The target was the DUF4926 domain-containing protein from Salinibacter ruber.

Target sequence: MIEEHDRVVLTKKEPDAGLEPGGVGTIVHAYSGGEAFEVEFVTLTGDTVAVLAVDWDEVRRFSRGS

Starting minibinder: MKYIVIMNGASFTVQLIVPEIEKERAKRLYDIVERNLKEAGITEFTLELELEPKGEENGKPMVKARRNVKVKDREKVRLVKDALLRVMRQQ

Predicted starting complex, target first:
């Protein structure tokens, strides 16, 4: 379901990186079994702010409308 | 293994959250990171390791291991990012 390059939304905050629930990131790696991911968060200029390794239930697929 | 890499310009903070019983694994991972950076010709960086309790997960005491990396050569920041992420994926 969630694949590499998908946009996802955090369901938990990550205060060490200054991220709140609802923060949007991009999947940069999916671990085998689909149970964990690496999510990259960037500024508007494309600079990486943080990369988090998260469990599958700590993100959900981000979908704009429809 | 849960990890966080925080970037601020040429500075990286790598955080691992592991069970306390596995804290030596976190230390070994940081040694591997340091070795890979040196092999890539990146020698101007500082490394500090901090260990602090992080509560419990599934009834197991957890610790946060934090290591700060500062890269002096801005041209190599992307190479450092790629090397760090590659090592973290291998756990």
């Amino acid at each position: 379901m969630i694949e590499e390059h998908d946009r996802v939304v955090l369901t938990k905050k990550e205060p060490d990186a200054g991220l709140e629930p609802g923060g949007v990131g991009t999947i940069v790696h999916a671990y085998s079994g689909g149970e964990a991911f690496e999510v990259e968060f960037v500024t508007l200029t494309g600079d990486t702010v943080a990369v988090l390794a998260v469990d599958w239930d700590e993100v959900r697929r981000f979908s704009r409308g429809s | 293994m849960k990890y966080i890499v925080i970037m601020n310009g040429a500075s990286f903070t790598v955080q691992l959250i592991v069970p306390e019983i596995e804290k030596e694994r976190a230390k070994r991972l940081y040694d591997i990171v340091e070795r890979n950076l040196k092999e890539a010709g990146i020698t101007e960086f500082t490394l500090e390791l901090e260990l602090e309790p992080k509560g419990e997960e599934n009834g197991k005491p957890m610790v946060k291991a934090r290591r700060n990396v500062k890269v002096k050569d801005r041209e190599k920041v992307r190479l450092v990012k790629d090397a760090l992420l590659r090592v973290m994926r291998q756990q």

All structures were computer models, and effects on binding were predicted from them, not measured.

## Variant 1: positions 30 and 83

Binder tyrosine 30 was mutated to phenylalanine, and alanine 83 to valine. Both lay in helices, without steady target contact. Predicted affinity increased, and this variant became the incumbent. Neither new residue engaged the target, although binder Gln15 gained a hydrogen bond to target Asp16. The benefit was probably indirect and could not be assigned to either mutation.

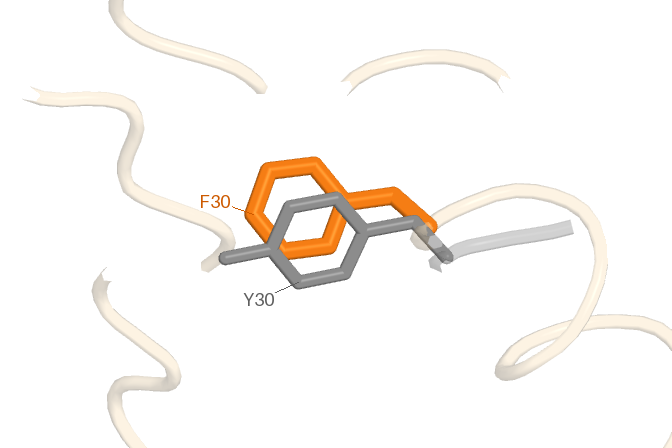
Tyrosine 30 to phenylalanine, with old side chains gray, new ones orange and target residues blue in the close-ups, though none is near enough to appear here. Here and below, any dashes link polar atoms that lie close in one sampled model; the text counts only contacts that most of the models share.

## Variant 2: position 5

Valine 5, in the binder's first strand, was changed to asparagine. Its backbone had hydrogen-bonded to that of target Val51. Predicted binding was much weaker, and no reliable pose emerged. Asparagine is polar and favors strands less than valine does, so it may have unsettled the pairing.

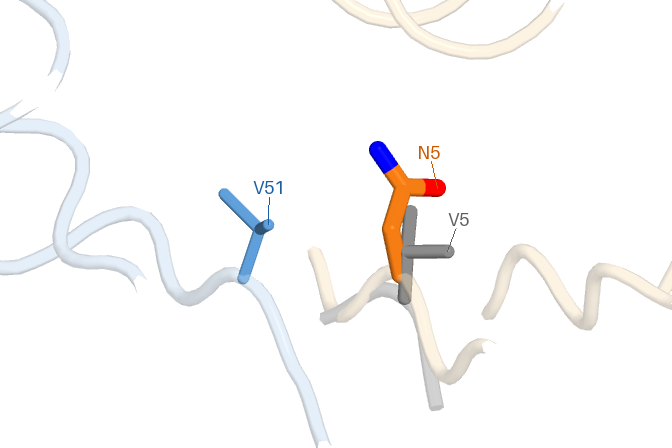
Valine 5 to asparagine, beside target Val51.

## Variant 3: positions 6 and 15

This variant changed isoleucine 6 to leucine and glutamine 15 to glycine. Ile6 had rested against target Asp16 and Ala17, while Gln15, in the second strand, touched and hydrogen-bonded to that aspartate. Predicted affinity was essentially unchanged, so the incumbent stayed. Leucine preserved the packing. Glycine lost the glutamine's contacts, but binder Arg66 formed a salt bridge with target Asp16, perhaps compensating.

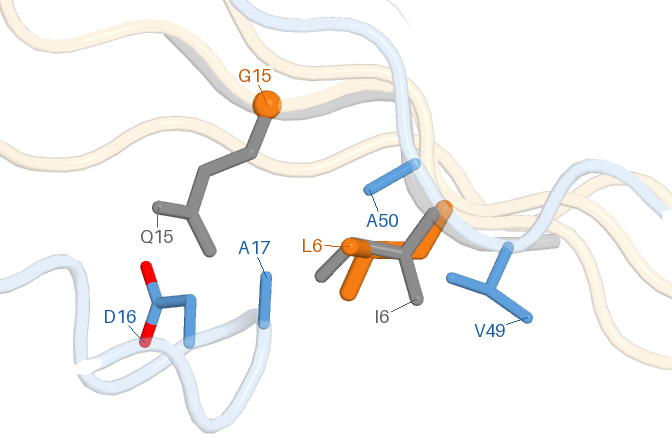
Isoleucine 6 to leucine and glutamine 15 to glycine, with target Asp16, Ala17, Val49 and Ala50.

## Variant 4: positions 4 and 89

Isoleucine 4 and arginine 89 were each mutated to tyrosine. The first-strand isoleucine had packed against target Glu14 and Leu52. The arginine, in the second helix, had touched target His29, Tyr31 and Glu38, forming a salt bridge with the last. Predicted affinity fell sharply, and the binder could not be placed with confidence. Crowding at position 4, loss of the charge pair, or both could have been responsible.

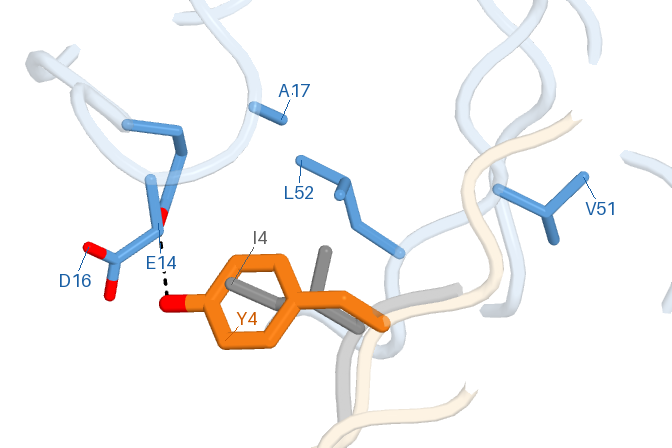
Isoleucine 4 to tyrosine, near target Glu14, Asp16, Ala17, Val51 and Leu52.

## Variant 5: position 64

Lysine 64, whose salt bridge linked the fourth strand to target Asp16, was changed to tryptophan. Predicted affinity was lower, and the pose was uncertain. A bulky, neutral ring probably could not replace a positive charge beside this aspartate.

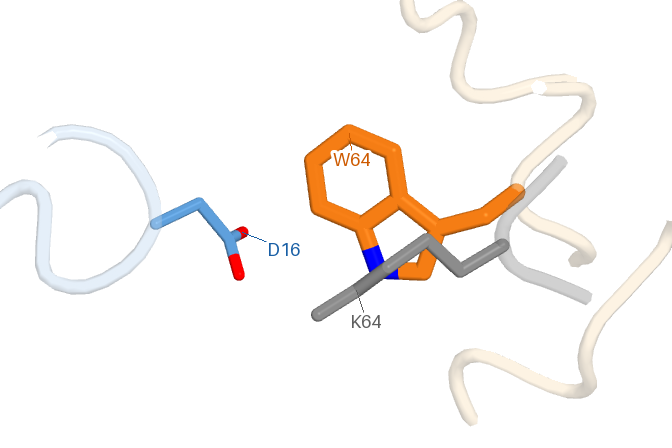
Lysine 64 to tryptophan, with target Asp16.

## Variant 6: position 4

Isoleucine 4, which lay against target Glu14 and Leu52, was mutated to tryptophan. Predicted binding weakened, with no dependable pose. Together with the earlier tyrosine, this suggested that large rings fit the site poorly.

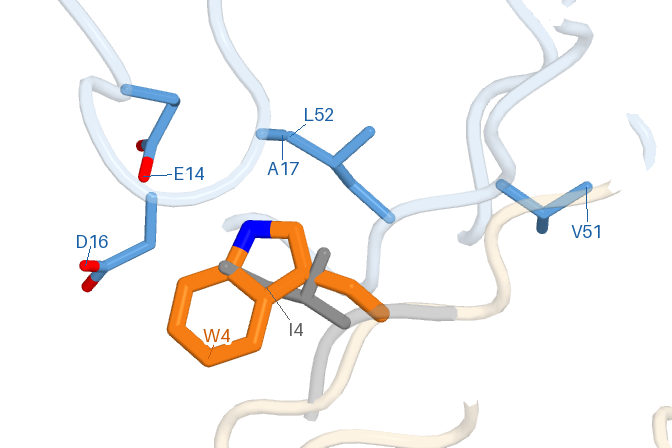
Tryptophan in place of isoleucine 4, near target Glu14, Asp16, Ala17, Val51 and Leu52.

## Variant 7: positions 7 and 89

Methionine 7 was changed to glutamate, and arginine 89 to glutamine. Met7 had touched target Thr48 and paired its backbone with target Val49, while Arg89 contacted target His29, Tyr31 and Glu38. The modelled interface deteriorated. Glu7 kept only the backbone pairing. Gln89 touched only target Glu38, with a hydrogen bond replacing the salt bridge. Both mutations gave up packing and made the binder more negative against an acidic target, so either could have contributed.

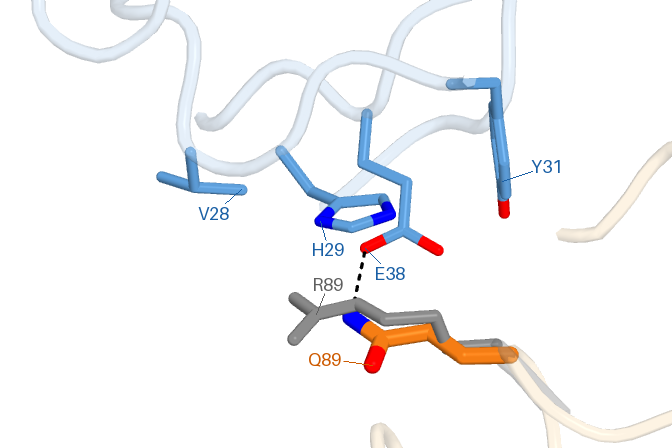
Arginine 89 to glutamine, with target Val28, His29, Tyr31 and Glu38.

## Variant 8: position 67

Arginine 67, a fourth-strand residue with no lasting target contact, was mutated to tyrosine. Predicted affinity rose substantially, making this the incumbent. Tyr67 did not engage the target either, but binder Lys2 now touched target Val54, and binder Tyr3 hydrogen-bonded to target Tyr31. Tyrosine suits β-strands and may have steadied the binder's sheet, though the contacts did not establish a cause.

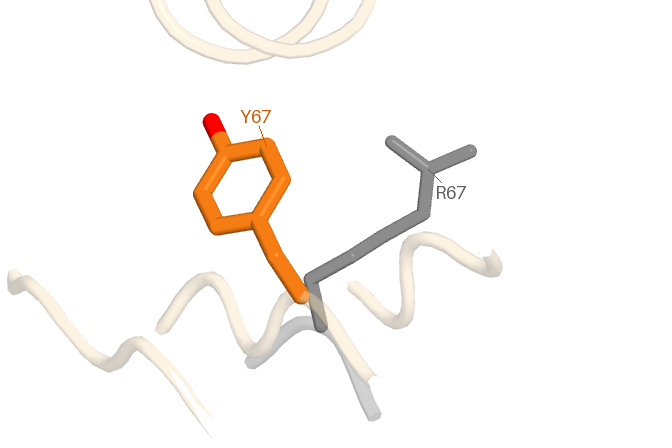
Arginine 67 to tyrosine, with no target residue close enough to draw.

## Variant 9: position 9

Glycine 9, a loop residue that only grazed target Asp47, was changed to lysine. Predicted affinity decreased. Lys9 found no steady partner, and the contacts gained in variant 8 disappeared. Binder Met7 shifted its packing from target Val49 to Thr48, and binder Arg89 touched target Tyr31. The loop may have needed glycine's backbone freedom.

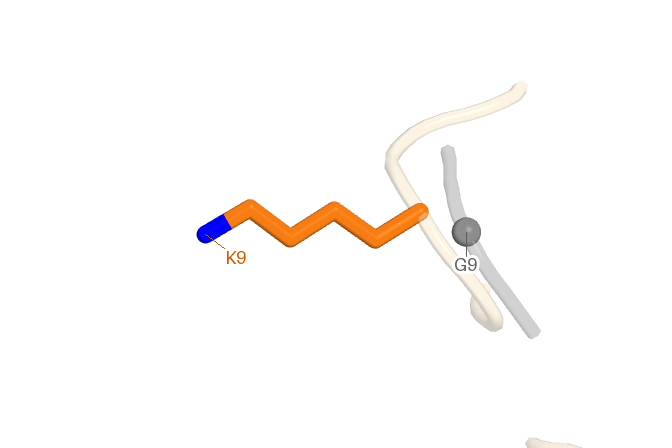
Glycine 9 to lysine, with no target residue within drawing range.

## Variant 10: positions 4 and 6

Isoleucine 4 was mutated to methionine, and isoleucine 6 to serine. The former had contacted target Glu14 and Leu52, the latter target Ala17. Predicted binding was weaker. Met4 reached target Asp16, Ala17 and Leu52, whereas Ser6 merely brushed target Val49 and Ala50. Among other shifts, binder Lys2 lost its packing against target Asp55. Removing two branched, hydrophobic side chains plausibly loosened the strand's fit, but their effects were not separated.

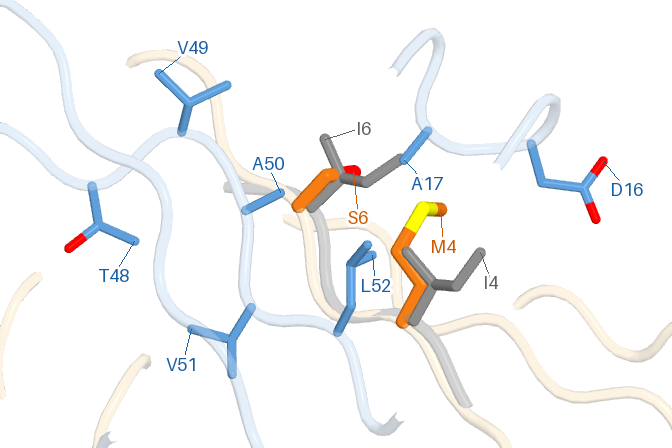
Isoleucine 4 to methionine and isoleucine 6 to serine, with target Asp16, Ala17 and Thr48 through Leu52.

## Variant 11: positions 64 and 89

Here the mutations were lysine 64 to arginine and arginine 89 to phenylalanine. Lys64 had formed a salt bridge with target Asp16, and Arg89 one with target Glu38 while also touching His29. The modelled interface deteriorated markedly. Arg64 retained its bridge, whereas Phe89 lay against target His29 and Tyr31 and lost Glu38. Binder Lys2 and Tyr3 also lost contacts. The missing charge at position 89 was the likelier cause, although it was never tested alone.

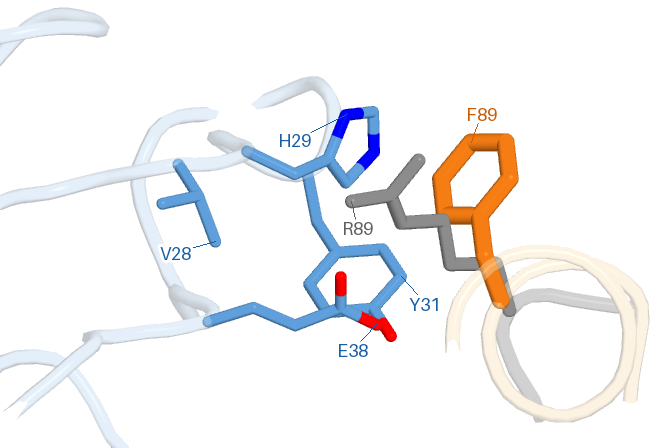
Arginine 89 to phenylalanine, with target Val28, His29, Tyr31 and Glu38.

## Variant 12: positions 3 and 81

Tyrosine 3 was changed to histidine, and lysine 81 to glutamate. Tyr3 had hydrogen-bonded to target Tyr31 and Glu38, packed against Glu38 and Ala53, and paired with the Ala53 backbone. Lys81, in the second helix, had formed a salt bridge with target Glu40. Predicted affinity was far lower, and no trustworthy pose was found. Histidine probably lacked tyrosine's reach, and the charge reversal may have repelled target Glu40.

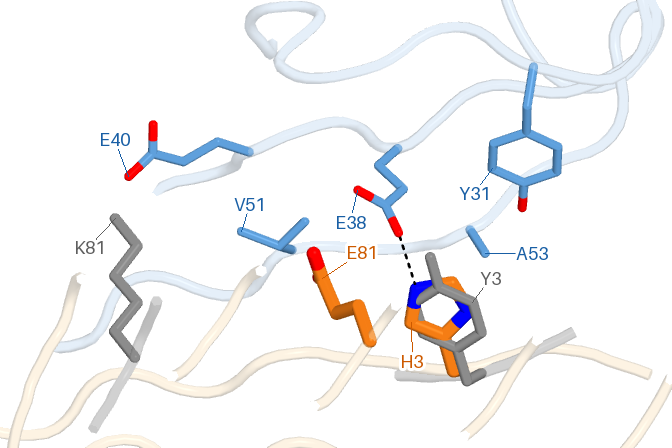
Tyrosine 3 to histidine and lysine 81 to glutamate, with target Tyr31, Glu38, Glu40, Val51 and Ala53.

## Variant 13: position 12

Phenylalanine 12, in the second strand and without steady target contact, was mutated to arginine. The modelled interface improved, and the variant replaced the incumbent. Arg12 had no steady partner either, but binder Gly9 gained a backbone hydrogen bond with target Asp47. At target Asp16, packing by binder Ile17 and a salt bridge from Arg66 replaced the Gln15 contacts. Binder Lys2 stopped packing against target Asp55. Added positive charge or a small shift in pose may have helped.

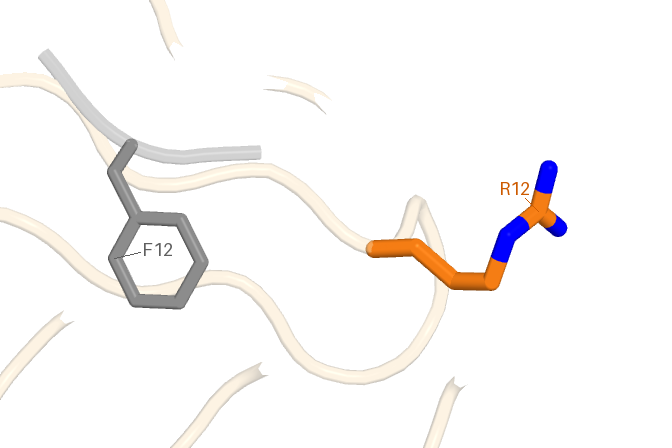
Phenylalanine 12 to arginine, with the earlier binder superposed on the variant's pose and no target residue near enough to show.

## Variant 14: position 5

Valine 5, backbone-paired with target Val51, was changed to alanine. Predicted affinity decreased, even though the pairing survived. As with asparagine, losing a branched, strand-favoring side chain may have left the strand less well supported.

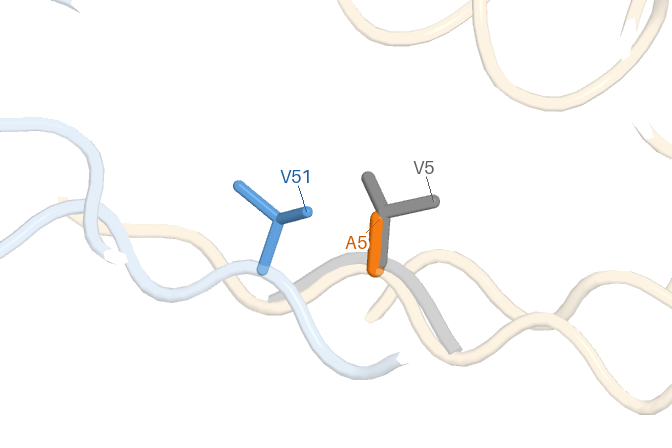
Valine 5 to alanine, beside target Val51.

## Variant 15: positions 3 and 6

Tyrosine 3 and isoleucine 6 were both mutated to aspartate. Tyr3 had engaged target Tyr31, Glu38 and Ala53, and Ile6 had touched target Ala17. Predicted binding became much weaker, and the placement was unreliable. Aspartate is a poor strand former, and these mutations likely traded packing for repulsion near target Glu38 and Asp16.

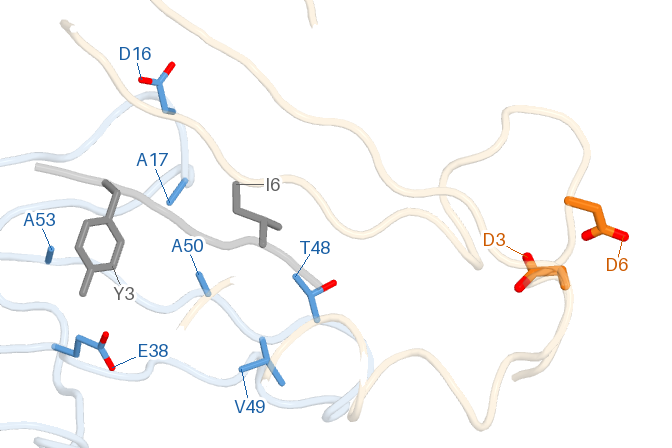
Aspartates replacing tyrosine 3 and isoleucine 6, overlaid on the incumbent's pose, with target residues including Asp16, Ala17, Glu38 and Ala53.

## Variant 16: position 85

Leucine 85, which packed from the second helix against target Val51, was changed to tyrosine. Predicted affinity dropped steeply. Tyr85 still touched that valine, but binder Tyr3 lost its hydrogen bond to target Tyr31. The larger ring may have crowded the interface, though the contacts explained little of so large a loss.

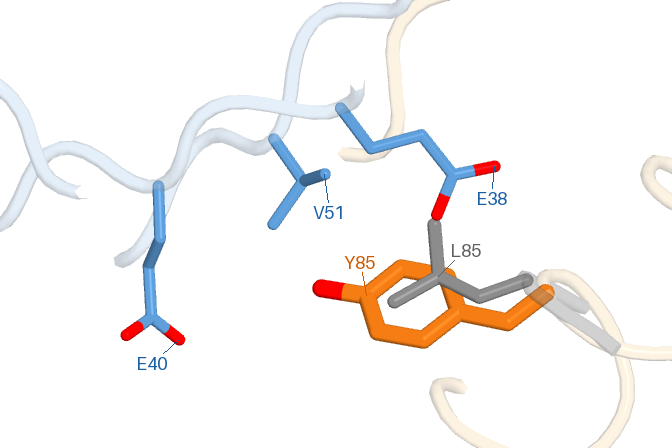
Leucine 85 to tyrosine, with target Glu38, Glu40 and Val51.

## What the predictions favor

Variant 13 was the best overall, with a confidently modelled interface and much higher predicted affinity than the start. It carried four mutations: phenylalanine 12 to arginine, tyrosine 30 to phenylalanine, arginine 67 to tyrosine and alanine 83 to valine.

Final sequence: MKYIVIMNGASRTVQLIVPEIEKERAKRLFDIVERNLKEAGITEFTLELELEPKGEENGKPMVKARYNVKVKDREKVRLVKDVLLRVMRQQ

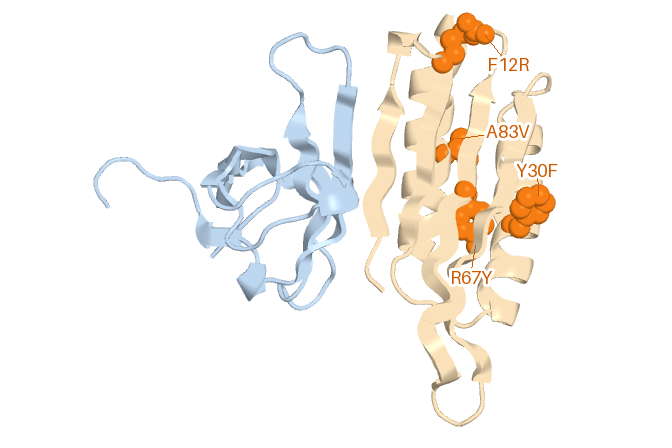
The final complex, with the target pale blue, the binder pale orange and the mutated side chains as orange spheres.

Every retained mutation lay at a position without steady target contact. At the interface itself, the predictions favored keeping a binder strand whose Tyr3, Val5 and Met7 paired with the backbone of target Ala53, Val51 and Val49, followed by a flexible Gly9 at target Asp47. They favored tyrosine at position 3 for its hydrogen bonds to target Tyr31 and Glu38, branched aliphatic side chains at 4, 5 and 6, and leucine at 85 against target Val51.

Around this strand, the models favored positive binder residues facing target acids: Lys2 at Glu58, Lys64 and Arg66 at Asp16, and Arg89 at Glu38. The changes to avoid, with less certainty where mutations came in pairs, were large rings at positions 4, 64 and 85, small or polar replacements in the pairing strand, loss of the charge at 89, and new negative charges facing this acidic surface.